Substitutions in a minibinder against a Helicobacter DUF302 protein

A phenylalanine on one of the target's helices marked the binding site, a patch where isoleucines and a valine lay among lysines and other polar residues. The target was a DUF302 domain-containing protein from Helicobacter, and the binder was a helical minibinder of 92 residues. All structures and binding effects described here came from computation, and none was measured.

Target sequence: MKITKTLLSFFMFASLVNAMEPIKSKYDFNTTYENAKNFLTQKNIPIFAEFDHSKNAKEVGLELNATKVIVFGNPKIGTFLMQENPQISMELPLKISIYEDTKHNTYITYTDIKELAKKYNIKNKQVVTNIDKLLQEIIKISTK

Starting binder sequence: QSLKQQLQAMIDIFEFFNGSSSSSSDDDDDEDSEENYENYKEIMKILKKLLNSGDEEIYEKMYEAFTHYFYEADDDDPNAMKYFLEALEKIQ

Predicted starting complex, target first:
Amino acid sequence: MKITKTLLSFFMFASLVNAMEPIKSKYDFNTTYENAKNFLTQKNIPIFAEFDHSKNAKEVGLELNATKVIVFGNPKIGTFLMQENPQISMELPLKISIYEDTKHNTYITYTDIKELAKKYNIKNKQVVTNIDKLLQEIIKISTK
Amino acid sequence: QSLKQQLQAMIDIFEFFNGSSSSSSDDDDDEDSEENYENYKEIMKILKKLLNSGDEEIYEKMYEAFTHYFYEADDDDPNAMKYFLEALEKIQ
């Protein structure tokens, strides 16, 4: 069965090409979460929704370490991207996820706008790069 | 809808990404950030003037300059904004 395990590993590696790499925070969950929200507010970036997955898990009788998602964006920028390819609407608005692992370390991950631009053939280089820079700033402020 | 409305949306996007103060949060005096912010301010003055012209040929030239900036300039070129300014200055 050694050959079968090797083939499965190769197949799983190809599936992980689209996975986001999480960034470890120096701060606890609450501080990381509030830092991200405060940055978005200071930049006047609308927050459309927040999801508390650990609260939702408790409501159905399951346990999940702290896990929250922030959904945010700029409608003018989102419309500009969707004018180029309306299929990207499946991936918008942008999202970040903040979660604790089993050791109570806090991590953040985010929409990979460069990978989305490649997937949906978005050619607006300046907007994509500026969104990526914004996402990097959110991560930096939230985790350091 | 109209070319003027599309240009206004492009201006709003440009302002959103470039309109914050460039130097206040870092310990370094970054001369490139200050030059880019000065270029940003001059670009915004020219864009406002050109958009108020009511001239469709000017609007077409503005759209070409924006297209070059958004789609053709390299994303890590520190001179992209300078070239955008130069293109706008040639519109008469």

In the starting model, binder helix 1 laid M10, I13, F16 and F17 across the nonpolar patch around target I77 and F80, while binder D12 formed a salt bridge with target K76. The end of helix 3 and the loop after it met the target stretch from K123 to T129. Each step was made on the parent sequence, meaning the best design up to that point, and compared with it.

Step 1 combined S33->A in binder helix 2 with A73->S in the loop after helix 3. S33 had no lasting target contact, and A73 only grazed target K125 and Q126. Predicted binding was about the same, and the parent sequence stayed. A33 made no contact either, while S73 settled against target Q126, a closer fit that apparently added little in this setting.

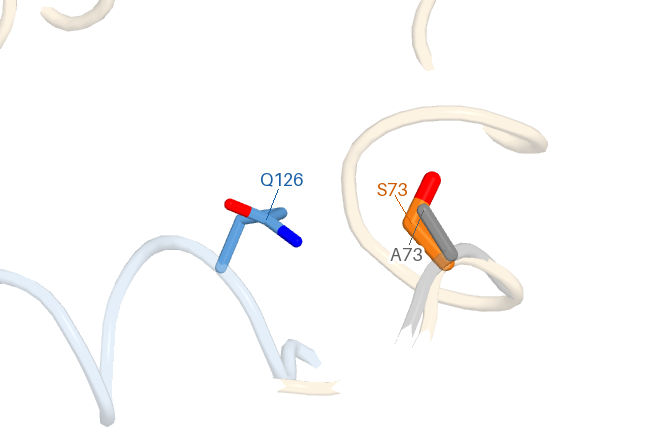
Binder A73->S beside target Q126, with the old side chain in gray, the new one in orange and the target residue in blue. These views use one predicted model apiece and draw its polar contacts as dashes; only those that persist from model to model count as bonds in the text.

Step 2 made T67->M in helix 3, where the threonine had no steady contact with the target. Predicted binding was stronger, and the variant became the parent sequence. M67 did not engage the target steadily either, but binder F16 now rested against target L134. The longer, nonpolar methionine may have adjusted the packing between the binder's helices, although the contacts gave no direct explanation.

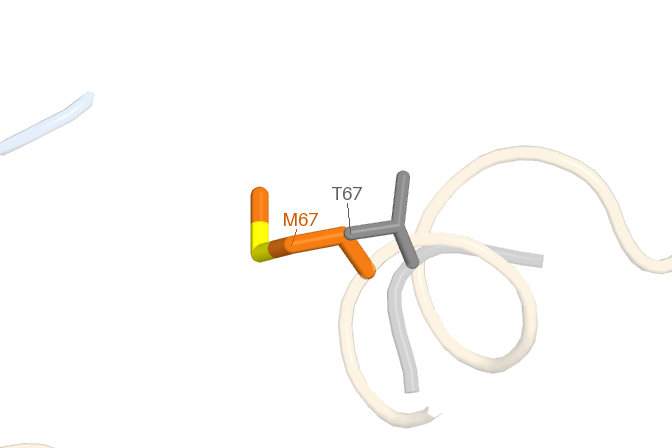
Binder T67->M, with no target residue near enough to draw.

Step 3 replaced both tyrosines near the end of helix 3, with Y69->H and Y71->R. Y69 had leaned on target Q126, and Y71 had lain against target E84, K123 and N124, hydrogen bonding to E84. The pair left predicted binding essentially unchanged and was dropped. H69 only brushed Q126, and R71 kept K123 and N124 but lost E84. Binder A73 moved against Q126, while binder F70 lost target N124. The tyrosines' particular contacts thus seemed replaceable along this polar edge.

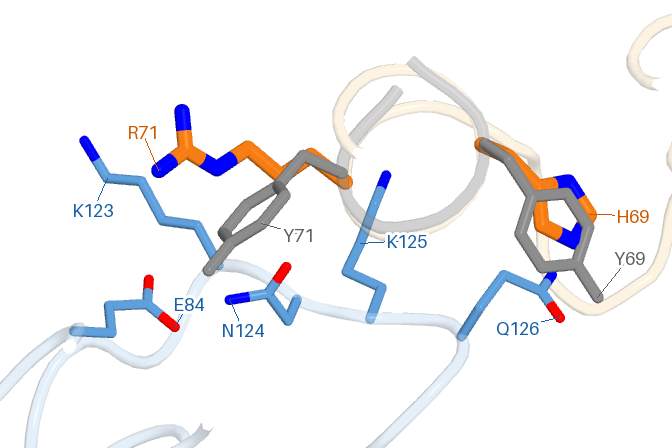
Binder Y71->R and Y69->H with target E84, K123, N124, K125 and Q126.

Step 4 paired Q6->M in helix 1 with A80->L in helix 4. Binder Q6 had hydrogen bonded to target Q83, and binder A80 had just reached target Q126. These substitutions were expected to hurt, and neither was kept. The variant could not be placed reliably on the target, so its contacts were unknown. Methionine lacks the amide that bonded to Q83, and leucine may have crowded its surroundings, but the two effects could not be separated.

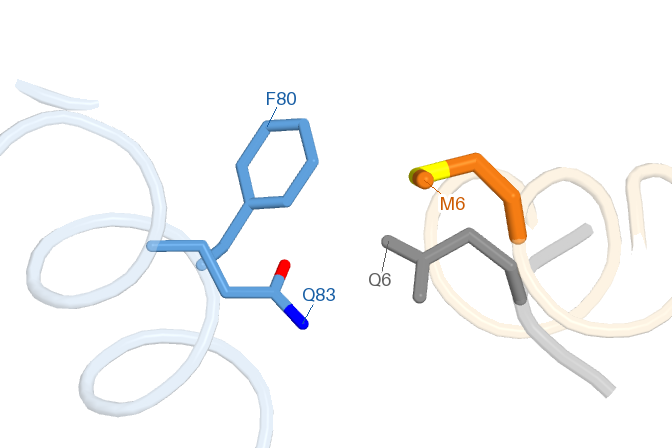
Binder Q6->M near target F80 and Q83.

Step 5 made S24->A in the binder's loop between helices 1 and 2, at a serine with no regular target contact. There was no real change in predicted binding, and the parent sequence stood. The alanine also stayed off the target, so the missing hydroxyl probably mattered little to the interface.

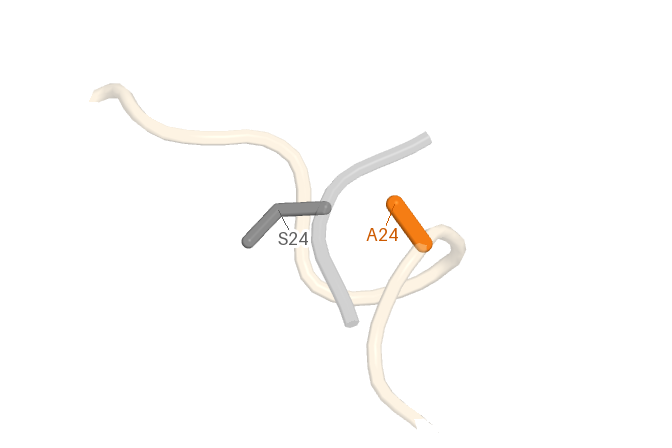
Binder S24->A, with no target residue within drawing range.

Step 6 brought back A73->S, together with D75->P in the same loop. A73 had lightly touched target K125 and Q126, while D75 had sat against target T129 and hydrogen bonded to it. Predicted binding became much stronger, and both substitutions entered the parent sequence. S73 hydrogen bonded to Q126, and the P75 ring lay against K125, Q126 and T129. The bond to T129 was gone, and binder D74 gave up a salt bridge with K125 and a backbone hydrogen bond to Q126.

Proline restricts the backbone, so it may have held the loop in a shape that fitted the target helix and positioned the serine hydroxyl, outweighing the lost polar bonds. A73->S had brought no gain in step 1, which pointed to the proline or to the combination, but D75->P was never tried alone.

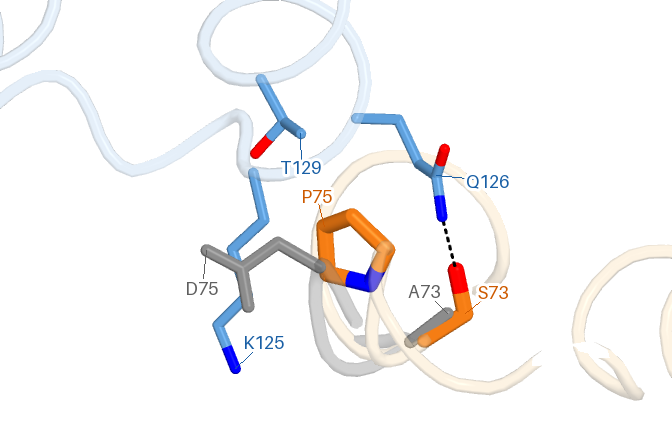
Binder D75->P and A73->S with target K125, Q126 and T129.

Step 7 joined N52->D in helix 2 to A80->V in helix 4. N52 had no steady partner on the target, and binder A80 had skimmed target Q126. The variant was expected neither to help nor to hurt, and it was set aside. D52 remained out of contact, V80 still only skimmed Q126, and binder F17 lost its contact with target I131. A slightly larger side chain at binder position 80 seemed to be tolerated without adding useful packing.

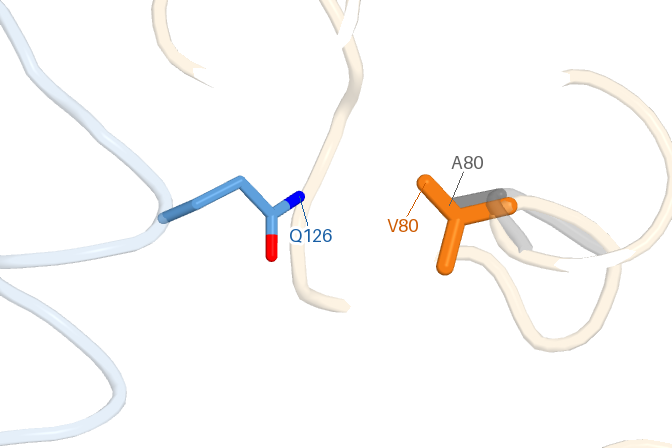
Binder A80->V beside target Q126.

Step 8 tried K48->Y at a helix 2 lysine that did not engage the target. Predicted binding held level, so the lysine stayed. The tyrosine found no target partner either, suggesting that an aromatic ring had nothing to bind from this position.

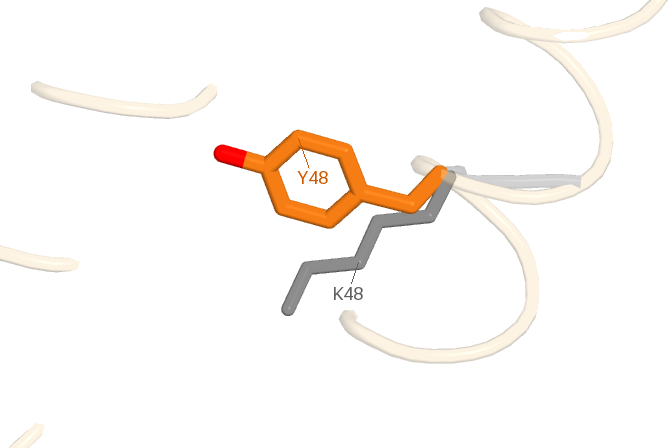
Binder K48->Y, with no target residue close enough to show.

Step 9 combined E72->F at the end of helix 3 with P75->Q in the following loop. E72 had made glancing contact with target K125, and P75 had rested on target K125, Q126 and T129. Predicted binding was far weaker, and the parent sequence was retained. No dependable bound arrangement emerged. Removing the proline may have loosened the loop, but earlier designs had docked with aspartate there, so that was unlikely to be the whole reason. Trading a negative charge near K125 for a bulky ring could also have contributed.

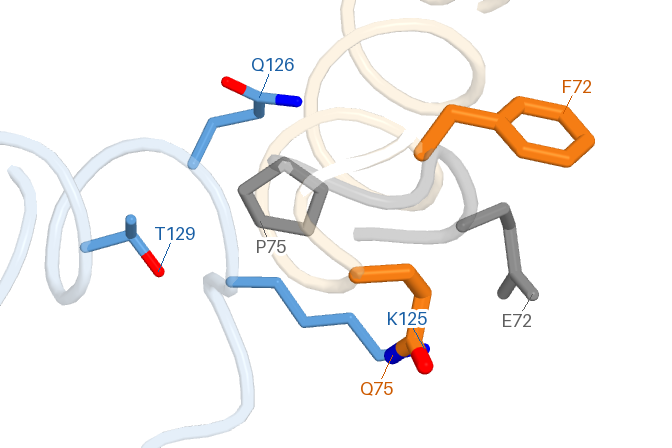
Binder P75->Q and E72->F, with the variant laid onto the earlier design's pose beside target K125, Q126 and T129.

Step 10 made Y59->L and F66->M in helix 3, where neither aromatic residue had a persistent target contact. Together they were expected to help, and both were carried forward. L59 and M66 also stayed off the target, but binder M67 now packed against target F80, while binder F70 lost target N124. The smaller side chains may have let helix 3 settle differently and brought the methionine onto the target's ring. Neither substitution could be credited separately.

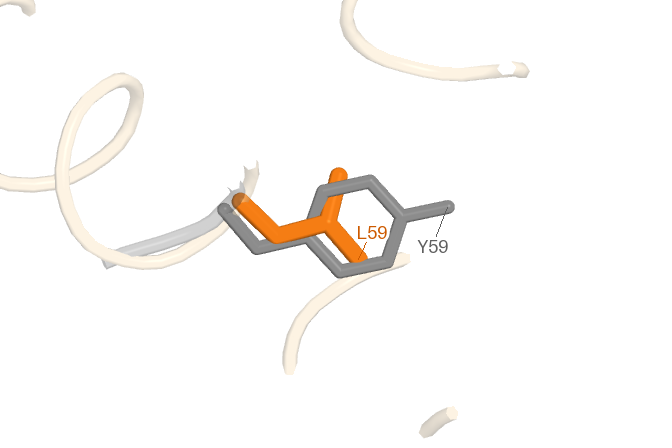
Binder Y59->L, with no target residue near enough to appear.

Step 11 made I13->Q in helix 1, where the isoleucine had nestled against target K76, I77 and F80. This single substitution was expected to hurt badly and was not kept. Q13 still touched I77 and F80, and it reached target V127 in place of K76. Binder A9 gained contact with F80, but binder Q6 lost its hydrogen bond to target Q83, binder F17 left V127, and binder M67 left F80. Burying a polar amide in a nonpolar patch was the likely cost, and the disturbance appeared to spread across the interface.

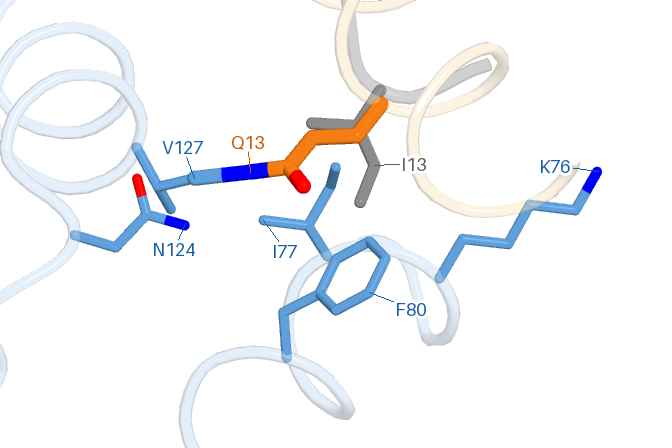
Binder I13->Q among target K76, I77, F80, N124 and V127.

Step 12 introduced S25->D and D26->E in the loop after helix 1, where neither original residue had a stable target contact. Predicted binding hardly moved, and the parent sequence stayed. The new residues were likewise out of contact, so the added negative charge presumably had no partner on the target.

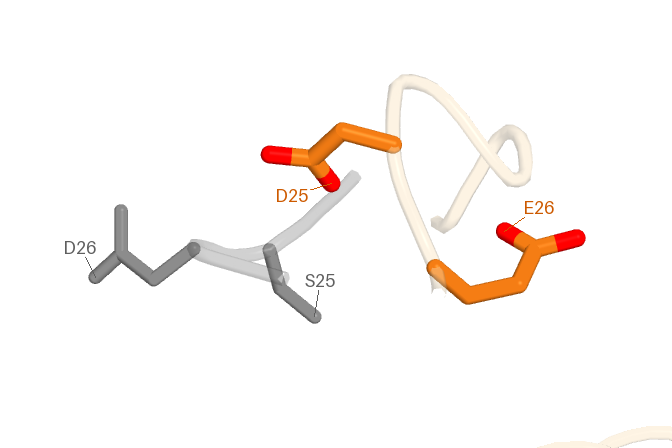
Binder D26->E and S25->D, with the old binder laid onto the new pose and no target residue close enough to draw.

Step 13 repeated K48->Y on the parent sequence that now carried L59 and M66, with K48 still clear of the target. Once more predicted binding was about the same, and the substitution was dropped. Y48 made no steady contact, so the changes in helix 3 had apparently not brought this position into play.

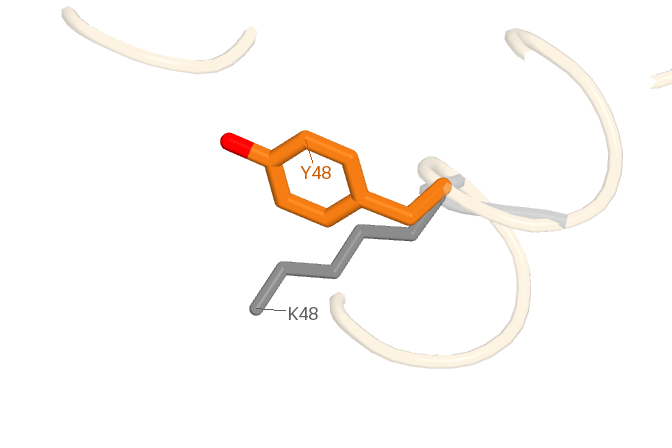
Binder K48->Y, with no target residue in drawing range.

Step 14 paired F17->T in helix 1 with F70->W in helix 3. F17 had covered target I77, V127 and N130. F70 had pressed against target F80, Q126 and V127, with its backbone hydrogen bonded to the backbone of target K125 and Q126. Much weaker predicted binding followed, and both phenylalanines were retained. The modelling gave no trustworthy placement for the variant. Threonine probably covered too little nonpolar surface, and tryptophan may have been too large to preserve the backbone pairing, though either alone might have caused the loss.

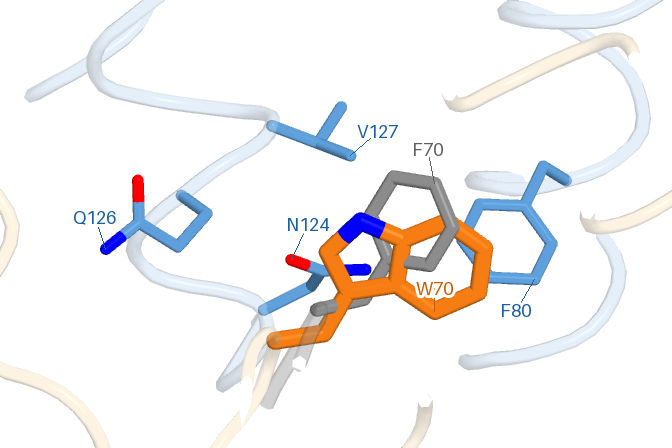
Binder F70->W with target F80, N124, Q126 and V127.

Step 15 tested S25->D by itself, at a loop serine that lay outside the interface. It made no appreciable difference to predicted binding and was not adopted. D25 formed no lasting contact, in keeping with the other substitutions in this loop.

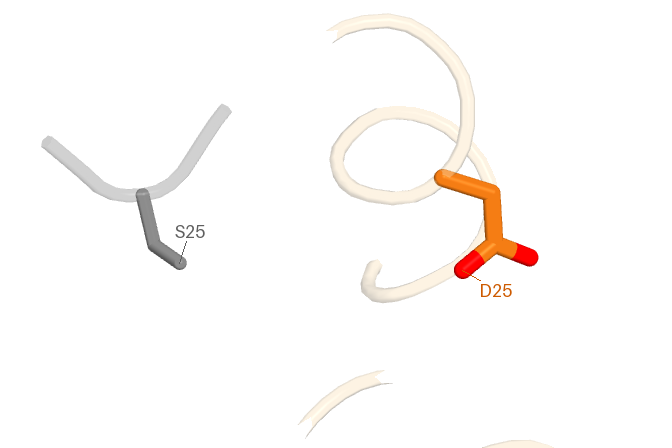
Binder S25->D, with the old binder laid onto the new pose and no target residue near enough to show.

Step 16 combined N36->K in helix 2 with A80->V in helix 4. In this parent sequence, neither binder residue touched the target consistently. Predicted binding remained comparable, and the parent sequence was left as it was. K36 made no contact, V80 brushed target Q126, and binder F70 regained target N124. These additions were apparently too marginal to matter.

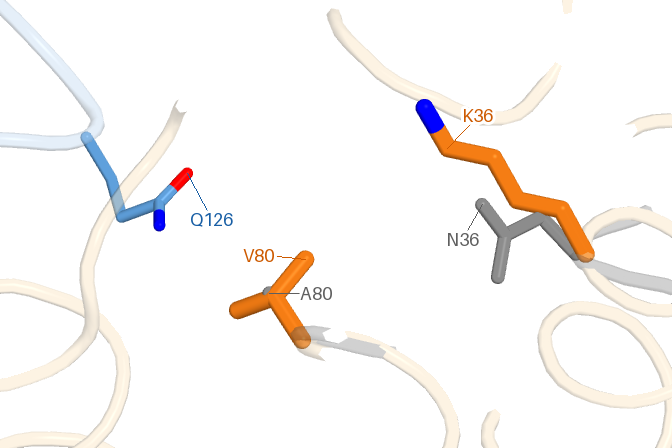
Binder A80->V and N36->K, with target Q126.

The best design overall was the one from step 10. It carried T67->M, A73->S, D75->P, Y59->L and F66->M, its interface was modelled with confidence, and its predicted binding was far stronger than that of the starting design.

Final binder sequence: QSLKQQLQAMIDIFEFFNGSSSSSSDDDDDEDSEENYENYKEIMKILKKLLNSGDEEILEKMYEAMMHYFYESDPDDPNAMKYFLEALEKIQ

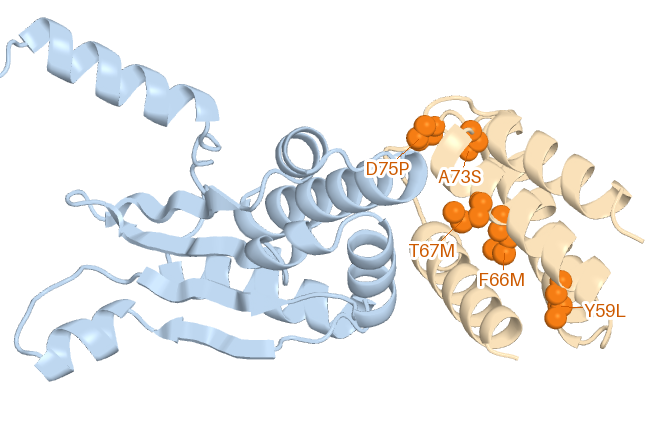
The whole final complex, with the target in pale blue, the binder in pale orange and the side chains that differ from the start as orange spheres.

For this target, the predictions favored a nonpolar center with a polar rim. Binder M10, I13, F16, F17, M67 and F70 covered the patch formed by target I45, I77, F80 and V127. The clearest preference was for a nonpolar side chain such as isoleucine at binder position 13. Phenylalanines at 17 and 70 were supported as a pair, with the backbone of 70 bonded to target K125 and Q126. At the rim, binder Q6 met target Q83 and binder D12 met target K76, although neither was tested alone. Binder Y69 and Y71 bonded to target Q126 and E84 but had tolerated histidine and arginine.

The largest predicted gain came with a small hydrogen-bonding serine at binder position 73 and a proline at 75, fitted against target K125, Q126 and T129. Methionine at 67, and leucine at 59 together with methionine at 66, were also favored, possibly through the packing of helix 3. The predictions argued against glutamine at 13, and against the pairs F17->T with F70->W, E72->F with P75->Q, and Q6->M with A80->L. The substitutions tried in helix 2 and the loop before it, away from the target, offered no predicted benefit.